# Side-chain replacements in a minibinder against Plasmodium falciparum thioredoxin 2

A loop lysine marks the site on thioredoxin 2 from Plasmodium falciparum, hydrogen bonding to the C-terminal backbone of a 65-residue helical minibinder. Binder helix 4 lies on the hydrophobic surface beside it, while helix 1 meets a more polar stretch.

Target sequence: TKEVTSTNDDPLTPLNRFDKYYLRMFKKVPRLQQNGSNIINGVNMKNTVIVLYFFAKWCQACTMQSTEMDKLQKYYGKRIYLLKVDLDKNESLARKFSVKSLPTIILLKNKTMLARKDHFVSSNDLIALIKKHL

Starting binder: PPLLSPEALEILREFARDQGVEDVEEFVREADEAVNDPEAAFEVFRKHIPKISPDFYILYYLLSP

Here is the predicted structure of the unmutated complex.
Amino acid sequence: TKEVTSTNDDPLTPLNRFDKYYLRMFKKVPRLQQNGSNIINGVNMKNTVIVLYFFAKWCQACTMQSTEMDKLQKYYGKRIYLLKVDLDKNESLARKFSVKSLPTIILLKNKTMLARKDHFVSSNDLIALIKKHL
Amino acid sequence: PPLLSPEALEILREFARDQGVEDVEEFVREADEAVNDPEAAFEVFRKHIPKISPDFYILYYLLSP
């Protein structure tokens, strides 16, 4: 299956995007530990839904799932962060989340699991699910 | 002793390796040492920004206390 790296179709390079978030976090947030402030945005990581999407090259359904994840990212924009995880290269992370089948999608907010899908799930269903927690 | 759990350190090592970081153990050690020091954390990630993606920073956030 094709691997999709769609953390943004941003014309800026990933490094430029990282610099923006990194600088905002450290220059606009007084202390990382105050009020449970998040690191990457300096202001809103605790309010951002992080979407862990586990995939692998051998996963036939993951091509379809990746398309749905692109739709999800487009719908929510910066209200979510889509973290695509290649299971074959990140076995310890997969083990931490007890990933036993692919695709697996896990929704997190403020480091708390909101929901988990261990099978193909449409973007529409994910949109509805995330909406409950925004 | 490390501030991050052994599980978190292993996760960060694997992810850094996946991202093509040259000296994975040094980078991960620096990140661990900085987990409670925002100025130090800034310098660790600034030092390595050309070699890593924001995905590592998100994972680091998730694994930090």
């Amino acid at each position: 299956t094709k691997e999709v790296t769609s953390t943004n179709d941003d014309p800026l390079t990933p490094l430029n995007r990282f610099d923006k978030y990194y600088l905002r976090m450290f220059k606009k947030v007084p202390r990382l530990q105050q009020n449970g402030s998040n690191i990457i945005n300096g202001v809103n990581m605790k309010n951002t839904v992080i979407v862990l999407y586990f995939f692998a090259k051998w996963c036939q359904a993951c091509t379809m799932q990746s398309t749905e994840m692109d739709k999800l990212q487009k719908y929510y924009g910066k209200r979510i962060y889509l973290l695509k995880v290649d299971l074959d290269k990140n076995e310890s992370l997969a083990r931490k989340f007890s990933v036993k089948s692919l695709p697996t999608i896990i929704l997190l907010k403020n480091k708390t699991m909101l929901a988990r899908k261990d099978h193909f799930v449409s973007s529409n269903d994910l949109i509805a699910l995330i909406k409950k927690h925004l | 002793p490390p501030l991050l759990s052994p599980e978190a350190l292993e996760i960060l090592r694997e992810f850094a390796r996946d991202q093509g970081v040259e000296d994975v153990e040094e980078f991960v050690r620096e990140a661990d040492e900085a987990v409670n020091d925002p100025e130090a954390a800034f310098e660790v990630f600034r030092k390595h920004i050309p070699k890593i993606s924001p995905d590592f920073y998100i994972l680091y956030y998730l694994l930090s206390p």

All structures and outcomes here are computed predictions, not assay measurements. Each variant is built on and compared with the incumbent, the best design so far.

## Ser64Leu

Ser64Leu is predicted to stabilize the complex greatly and is carried forward. This binder loop position keeps its backbone hydrogen bond to target Lys111. The pose shifts, but the more hydrophobic side chain gains no contact that explains the improvement.

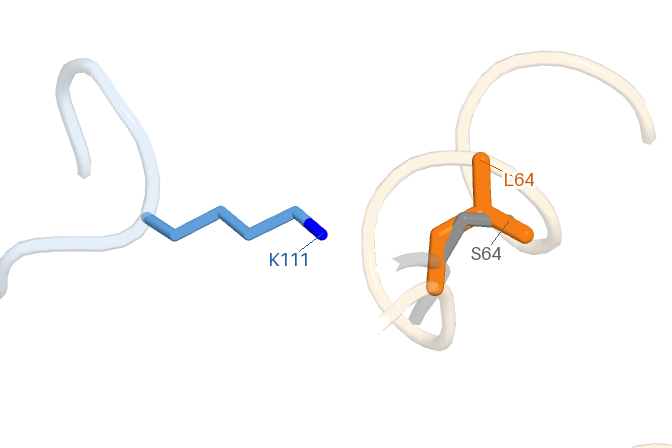
Ser64Leu beside target Lys111, with the old side chain gray, the new one orange and the target blue. These views use one predicted model apiece and draw its polar contacts as dashes; the text follows the consensus of the predictions, so the two can differ.

## Tyr57Phe

With Tyr57Phe, predicted affinity falls, and the incumbent stands. The helix 4 tyrosine rests against target Tyr22, Phe26 and Ile40, whereas phenylalanine, in a different pose, retains only Ile40. The lost aromatic packing may account for the decline.

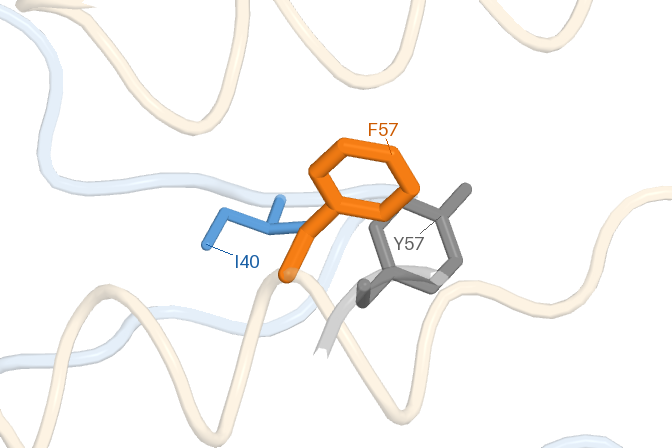
Tyr57Phe with target Ile40, the old binder overlaid on the new pose.

## Asp55Glu/Tyr57Phe/Tyr61Phe

Asp55Glu/Tyr57Phe/Tyr61Phe is strongly disfavored by the calculation and is dropped. In the incumbent's helix 4, Asp55 hydrogen bonds to target Tyr81, and Tyr61 lies against target Ile40, Met45, Ile50 and Lys111. With the acid lengthened and both hydroxyls removed, the binder cannot be placed reliably, so no particular contact can be blamed.

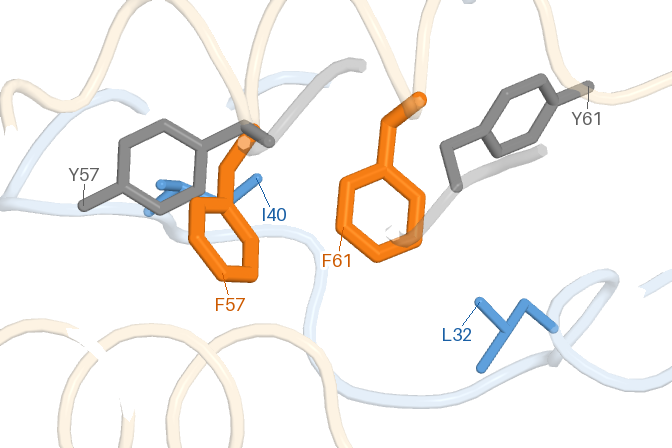
Tyr61Phe and Tyr57Phe with target Leu32 and Ile40, the old binder overlaid on the new pose.

## Glu7Asp/Glu14Ser

Glu7Asp/Glu14Ser is a far poorer predicted binder and is discarded. In helix 1, Asp7 loses the salt bridge to target Lys96. Ser14 only grazes target Ser92, where glutamate hydrogen bonds to that side chain and to the backbone of target Glu91 and Ser92. Both replacements probably lack reach, although this variant cannot separate their effects.

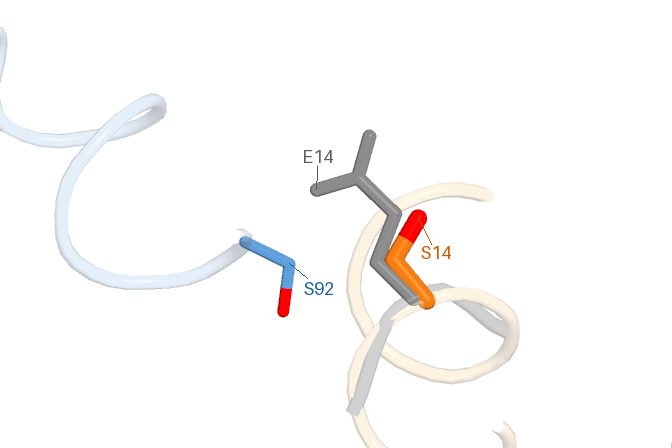
Glu14Ser with target Ser92, the old binder overlaid on the new pose.

## Asp18Asn/Phe42Leu

Predicted affinity rises sharply with Asp18Asn/Phe42Leu, which becomes the incumbent. In helix 1, neutral Asn18 trades a salt bridge with target Lys89 for a hydrogen bond to its backbone. In helix 3, Leu42 keeps target Tyr22 and Leu23 and adds Asp19. Binder Glu14 also gains a hydrogen bond to the backbone of target Leu93, so better seating of helix 1 may underlie the joint gain.

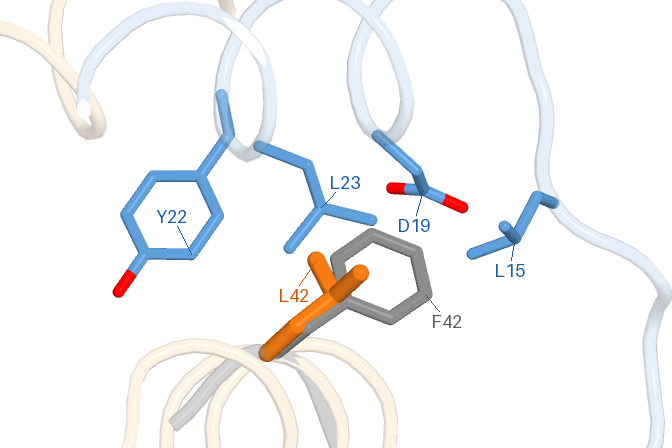
Phe42Leu with target Leu15, Asp19, Tyr22 and Leu23, the old binder overlaid on the new pose.

## Phe15Gln/Tyr57Val

Phe15Gln/Tyr57Val is predicted to improve binding, and both replacements are kept. Phe15 in helix 1 has no stable target partner, but glutamine hydrogen bonds to target Asn90, as binder Asn18 now does. Val57 still touches target Phe18 and Tyr22 while giving up a hydrogen bond to Asp19. The new amide contacts plausibly outweigh that loss, though neither replacement is tested alone.

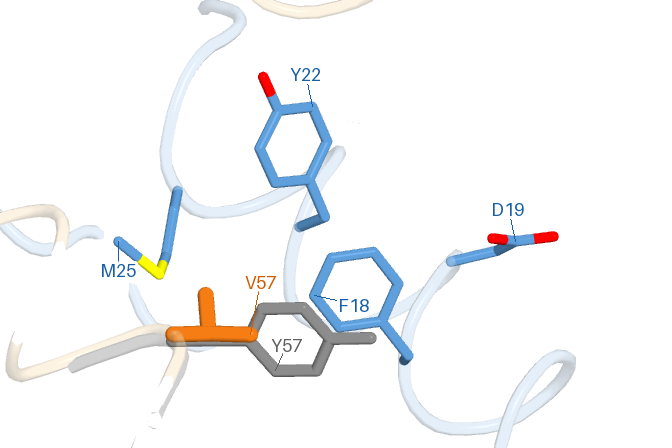
Tyr57Val with target Phe18, Asp19, Tyr22 and Met25.

## Tyr61Trp/Leu62Phe

Tyr61Trp/Leu62Phe leaves predicted affinity about level and is not adopted. In helix 4, Trp61 exchanges target Phe26 for Ile40, and Phe62 leaves target Ile50 while adding Lys96, Phe97 and Lys111. Binder Asp55 and Ile58 lose contacts, which may cancel any benefit from the larger rings.

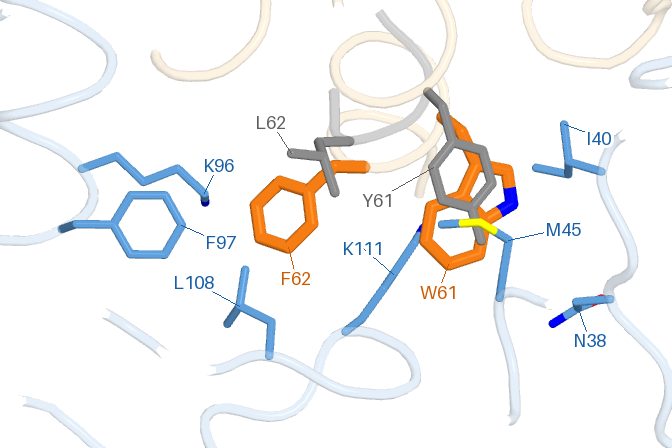
Tyr61Trp/Leu62Phe with target Asn38, Ile40, Met45, Lys96, Phe97, Leu108 and Lys111.

## Glu7Trp/Asn18Trp

Glu7Trp/Asn18Trp is predicted to destabilize the complex severely, so the incumbent remains. The tryptophans touch target Lys96 and Lys89, but the salt bridge to the former and the hydrogen bonds to target Lys89 and Asn90 disappear. Binder Glu14 also approaches the like charge of target Glu91. Bulk appears to be a poor substitute for polar pairing here.

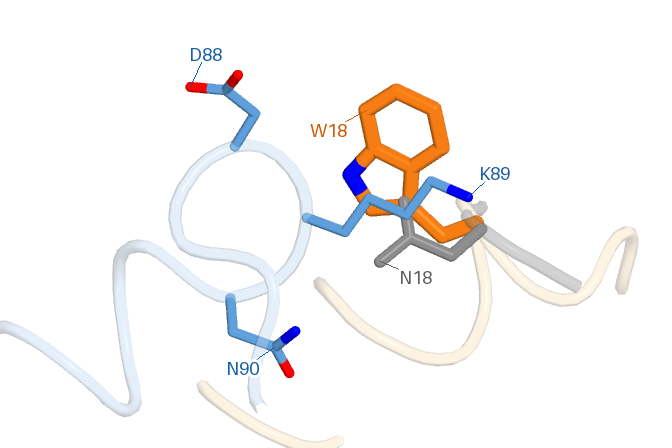
Asn18Trp with target Asp88, Lys89 and Asn90.

## Tyr60Phe/Leu64Asp

Tyr60Phe/Leu64Asp is probably a poorer predicted binder and is set aside. Both positions, in helix 4 and the following loop, still touch target Phe26, and the backbone bond to target Lys111 persists. A carboxylate beside an aromatic ring may be costly to desolvate, but the contacts offer no clear explanation.

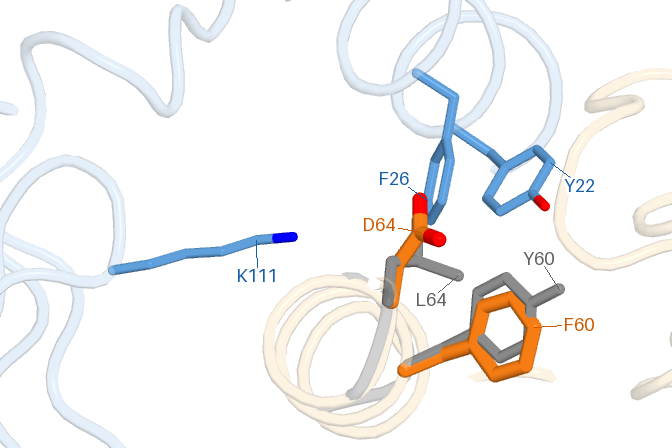
Tyr60Phe/Leu64Asp with target Tyr22, Phe26 and Lys111.

## Val57Tyr/Ile58Leu

Val57Tyr/Ile58Leu is predicted to impair binding and is not kept. The restored tyrosine leaves target Phe18 for Met25 and Phe26, while its helix 4 neighbor Leu58 retains the partners of isoleucine. Binder Leu62 loses target Leu108, suggesting that the helix sits less well.

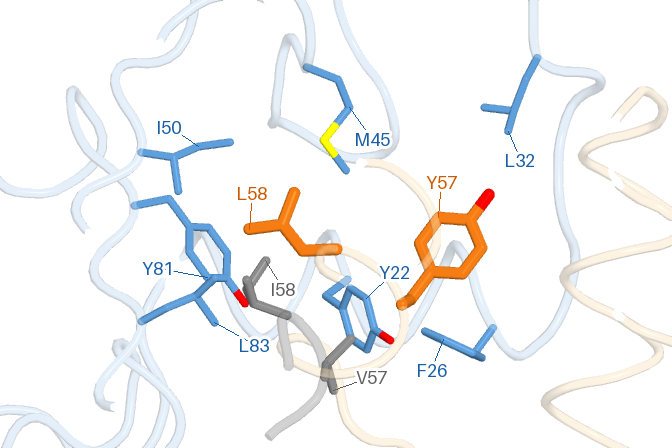
Val57Tyr/Ile58Leu with target Tyr22, Phe26, Leu32, Met45, Ile50, Tyr81 and Leu83.

## Asp55Glu/Tyr61Phe

Predicted affinity falls slightly with Asp55Glu/Tyr61Phe, leaving the incumbent in place. Glu55 still meets target Leu83 but no longer hydrogen bonds to Tyr81, perhaps because it is too long. Phe61 holds target Lys111 while exchanging Phe26 and Met45 for Phe18. Either change could carry the small cost.

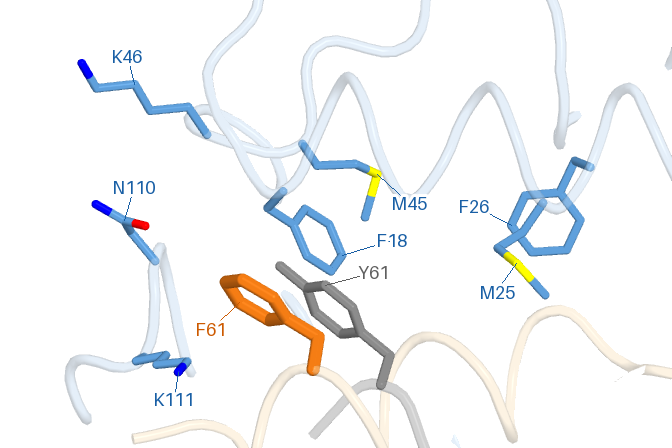
Tyr61Phe with target Phe18, Met25, Phe26, Met45, Lys46, Asn110 and Lys111.

## Asn18Glu/Ile58Val

Asn18Glu/Ile58Val is neither favored nor disfavored by the calculation, and the incumbent stays. Glu18 touches target Lys89 without the hydrogen bonds of asparagine, and the smaller Val58 loses target Leu83. New hydrogen bonds from binder Glu39 to target Thr1 and Tyr21 may compensate.

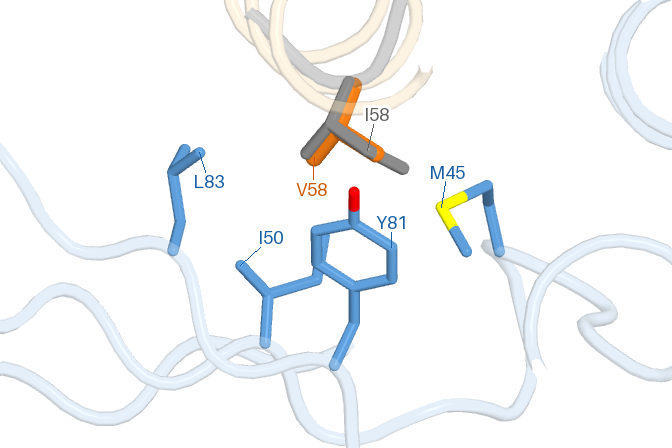
Ile58Val with target Met45, Ile50, Tyr81 and Leu83, the old binder overlaid on the new pose.

## Glu7Asp

Glu7Asp alone leaves predicted binding essentially unchanged and is not retained. The salt bridge to target Lys96 is lost again, while binder Asp37 gains one with target Arg17. This points to Glu14Ser as the main liability in Glu7Asp/Glu14Ser, although the incumbent has since changed.

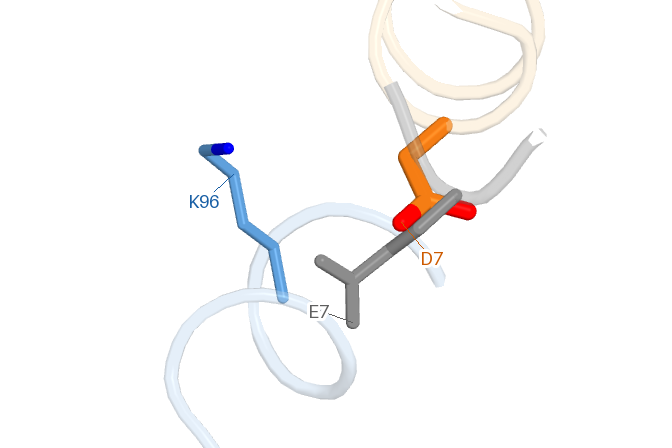
Glu7Asp with target Lys96.

## Pro1Gln/Arg46Ser/Leu59Ile

Pro1Gln/Arg46Ser/Leu59Ile is a slightly better predicted binder and becomes the incumbent. The N-terminal residue has no lasting target contact in either form, and Ser46 in helix 3 gives up a salt bridge to target Asp19. In helix 4, Ile59 keeps target Leu83 and Leu93, while binder Leu63 newly reaches target Lys96. These contacts do not single out a cause.

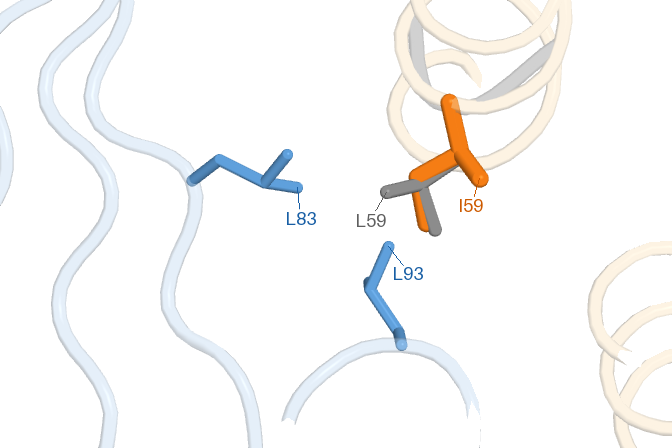
Leu59Ile with target Leu83 and Leu93, the old binder overlaid on the new pose.

## The resulting design

The best design overall carries Pro1Gln/Phe15Gln/Asp18Asn/Phe42Leu/Arg46Ser/Tyr57Val/Leu59Ile/Ser64Leu. It is a far better predicted binder than the start, with a confidently modelled interface.

Final binder: QPLLSPEALEILREQARNQGVEDVEEFVREADEAVNDPEAALEVFSKHIPKISPDFVIIYYLLLP

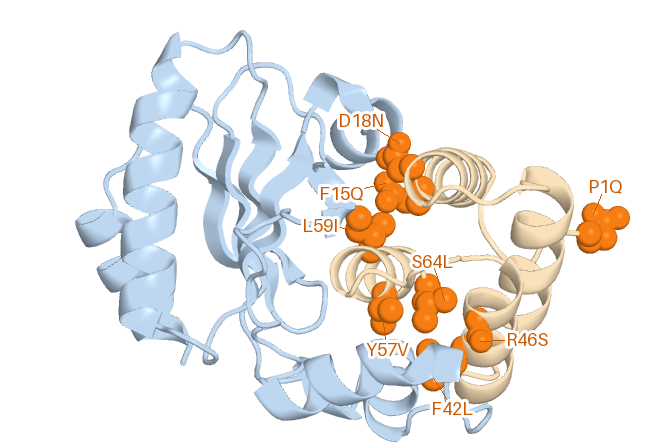
The final complex, with the target pale blue, the binder pale orange and side chains that differ from the start as orange spheres.

## What the target favors

On binder helix 1, the predictions favor hydrogen bonding to the target segment from Lys89 to Leu93: a long glutamate at position 14 and amides at 15 and 18. Glu7 pairs with target Lys96, but that salt bridge appears dispensable.

On helix 4, they favor a short aspartate at 55 facing target Tyr81, and aliphatic side chains at 58, 59 and 62 over target Met45, Ile50, Leu83, Leu93 and Leu108. Binder Tyr61 and Leu64 hold target Lys111 through their backbones, and leucine at 64 gives the only large gain traced to a single replacement. Leu42 and Val57, like the amides, are supported only in combination.

The calculations disfavor shortening binder positions 7 and 14 together, placing tryptophans at both 7 and 18, and putting phenylalanine at 57, especially alongside Asp55Glu/Tyr61Phe. Larger rings at 61 and 62 bring no predicted benefit.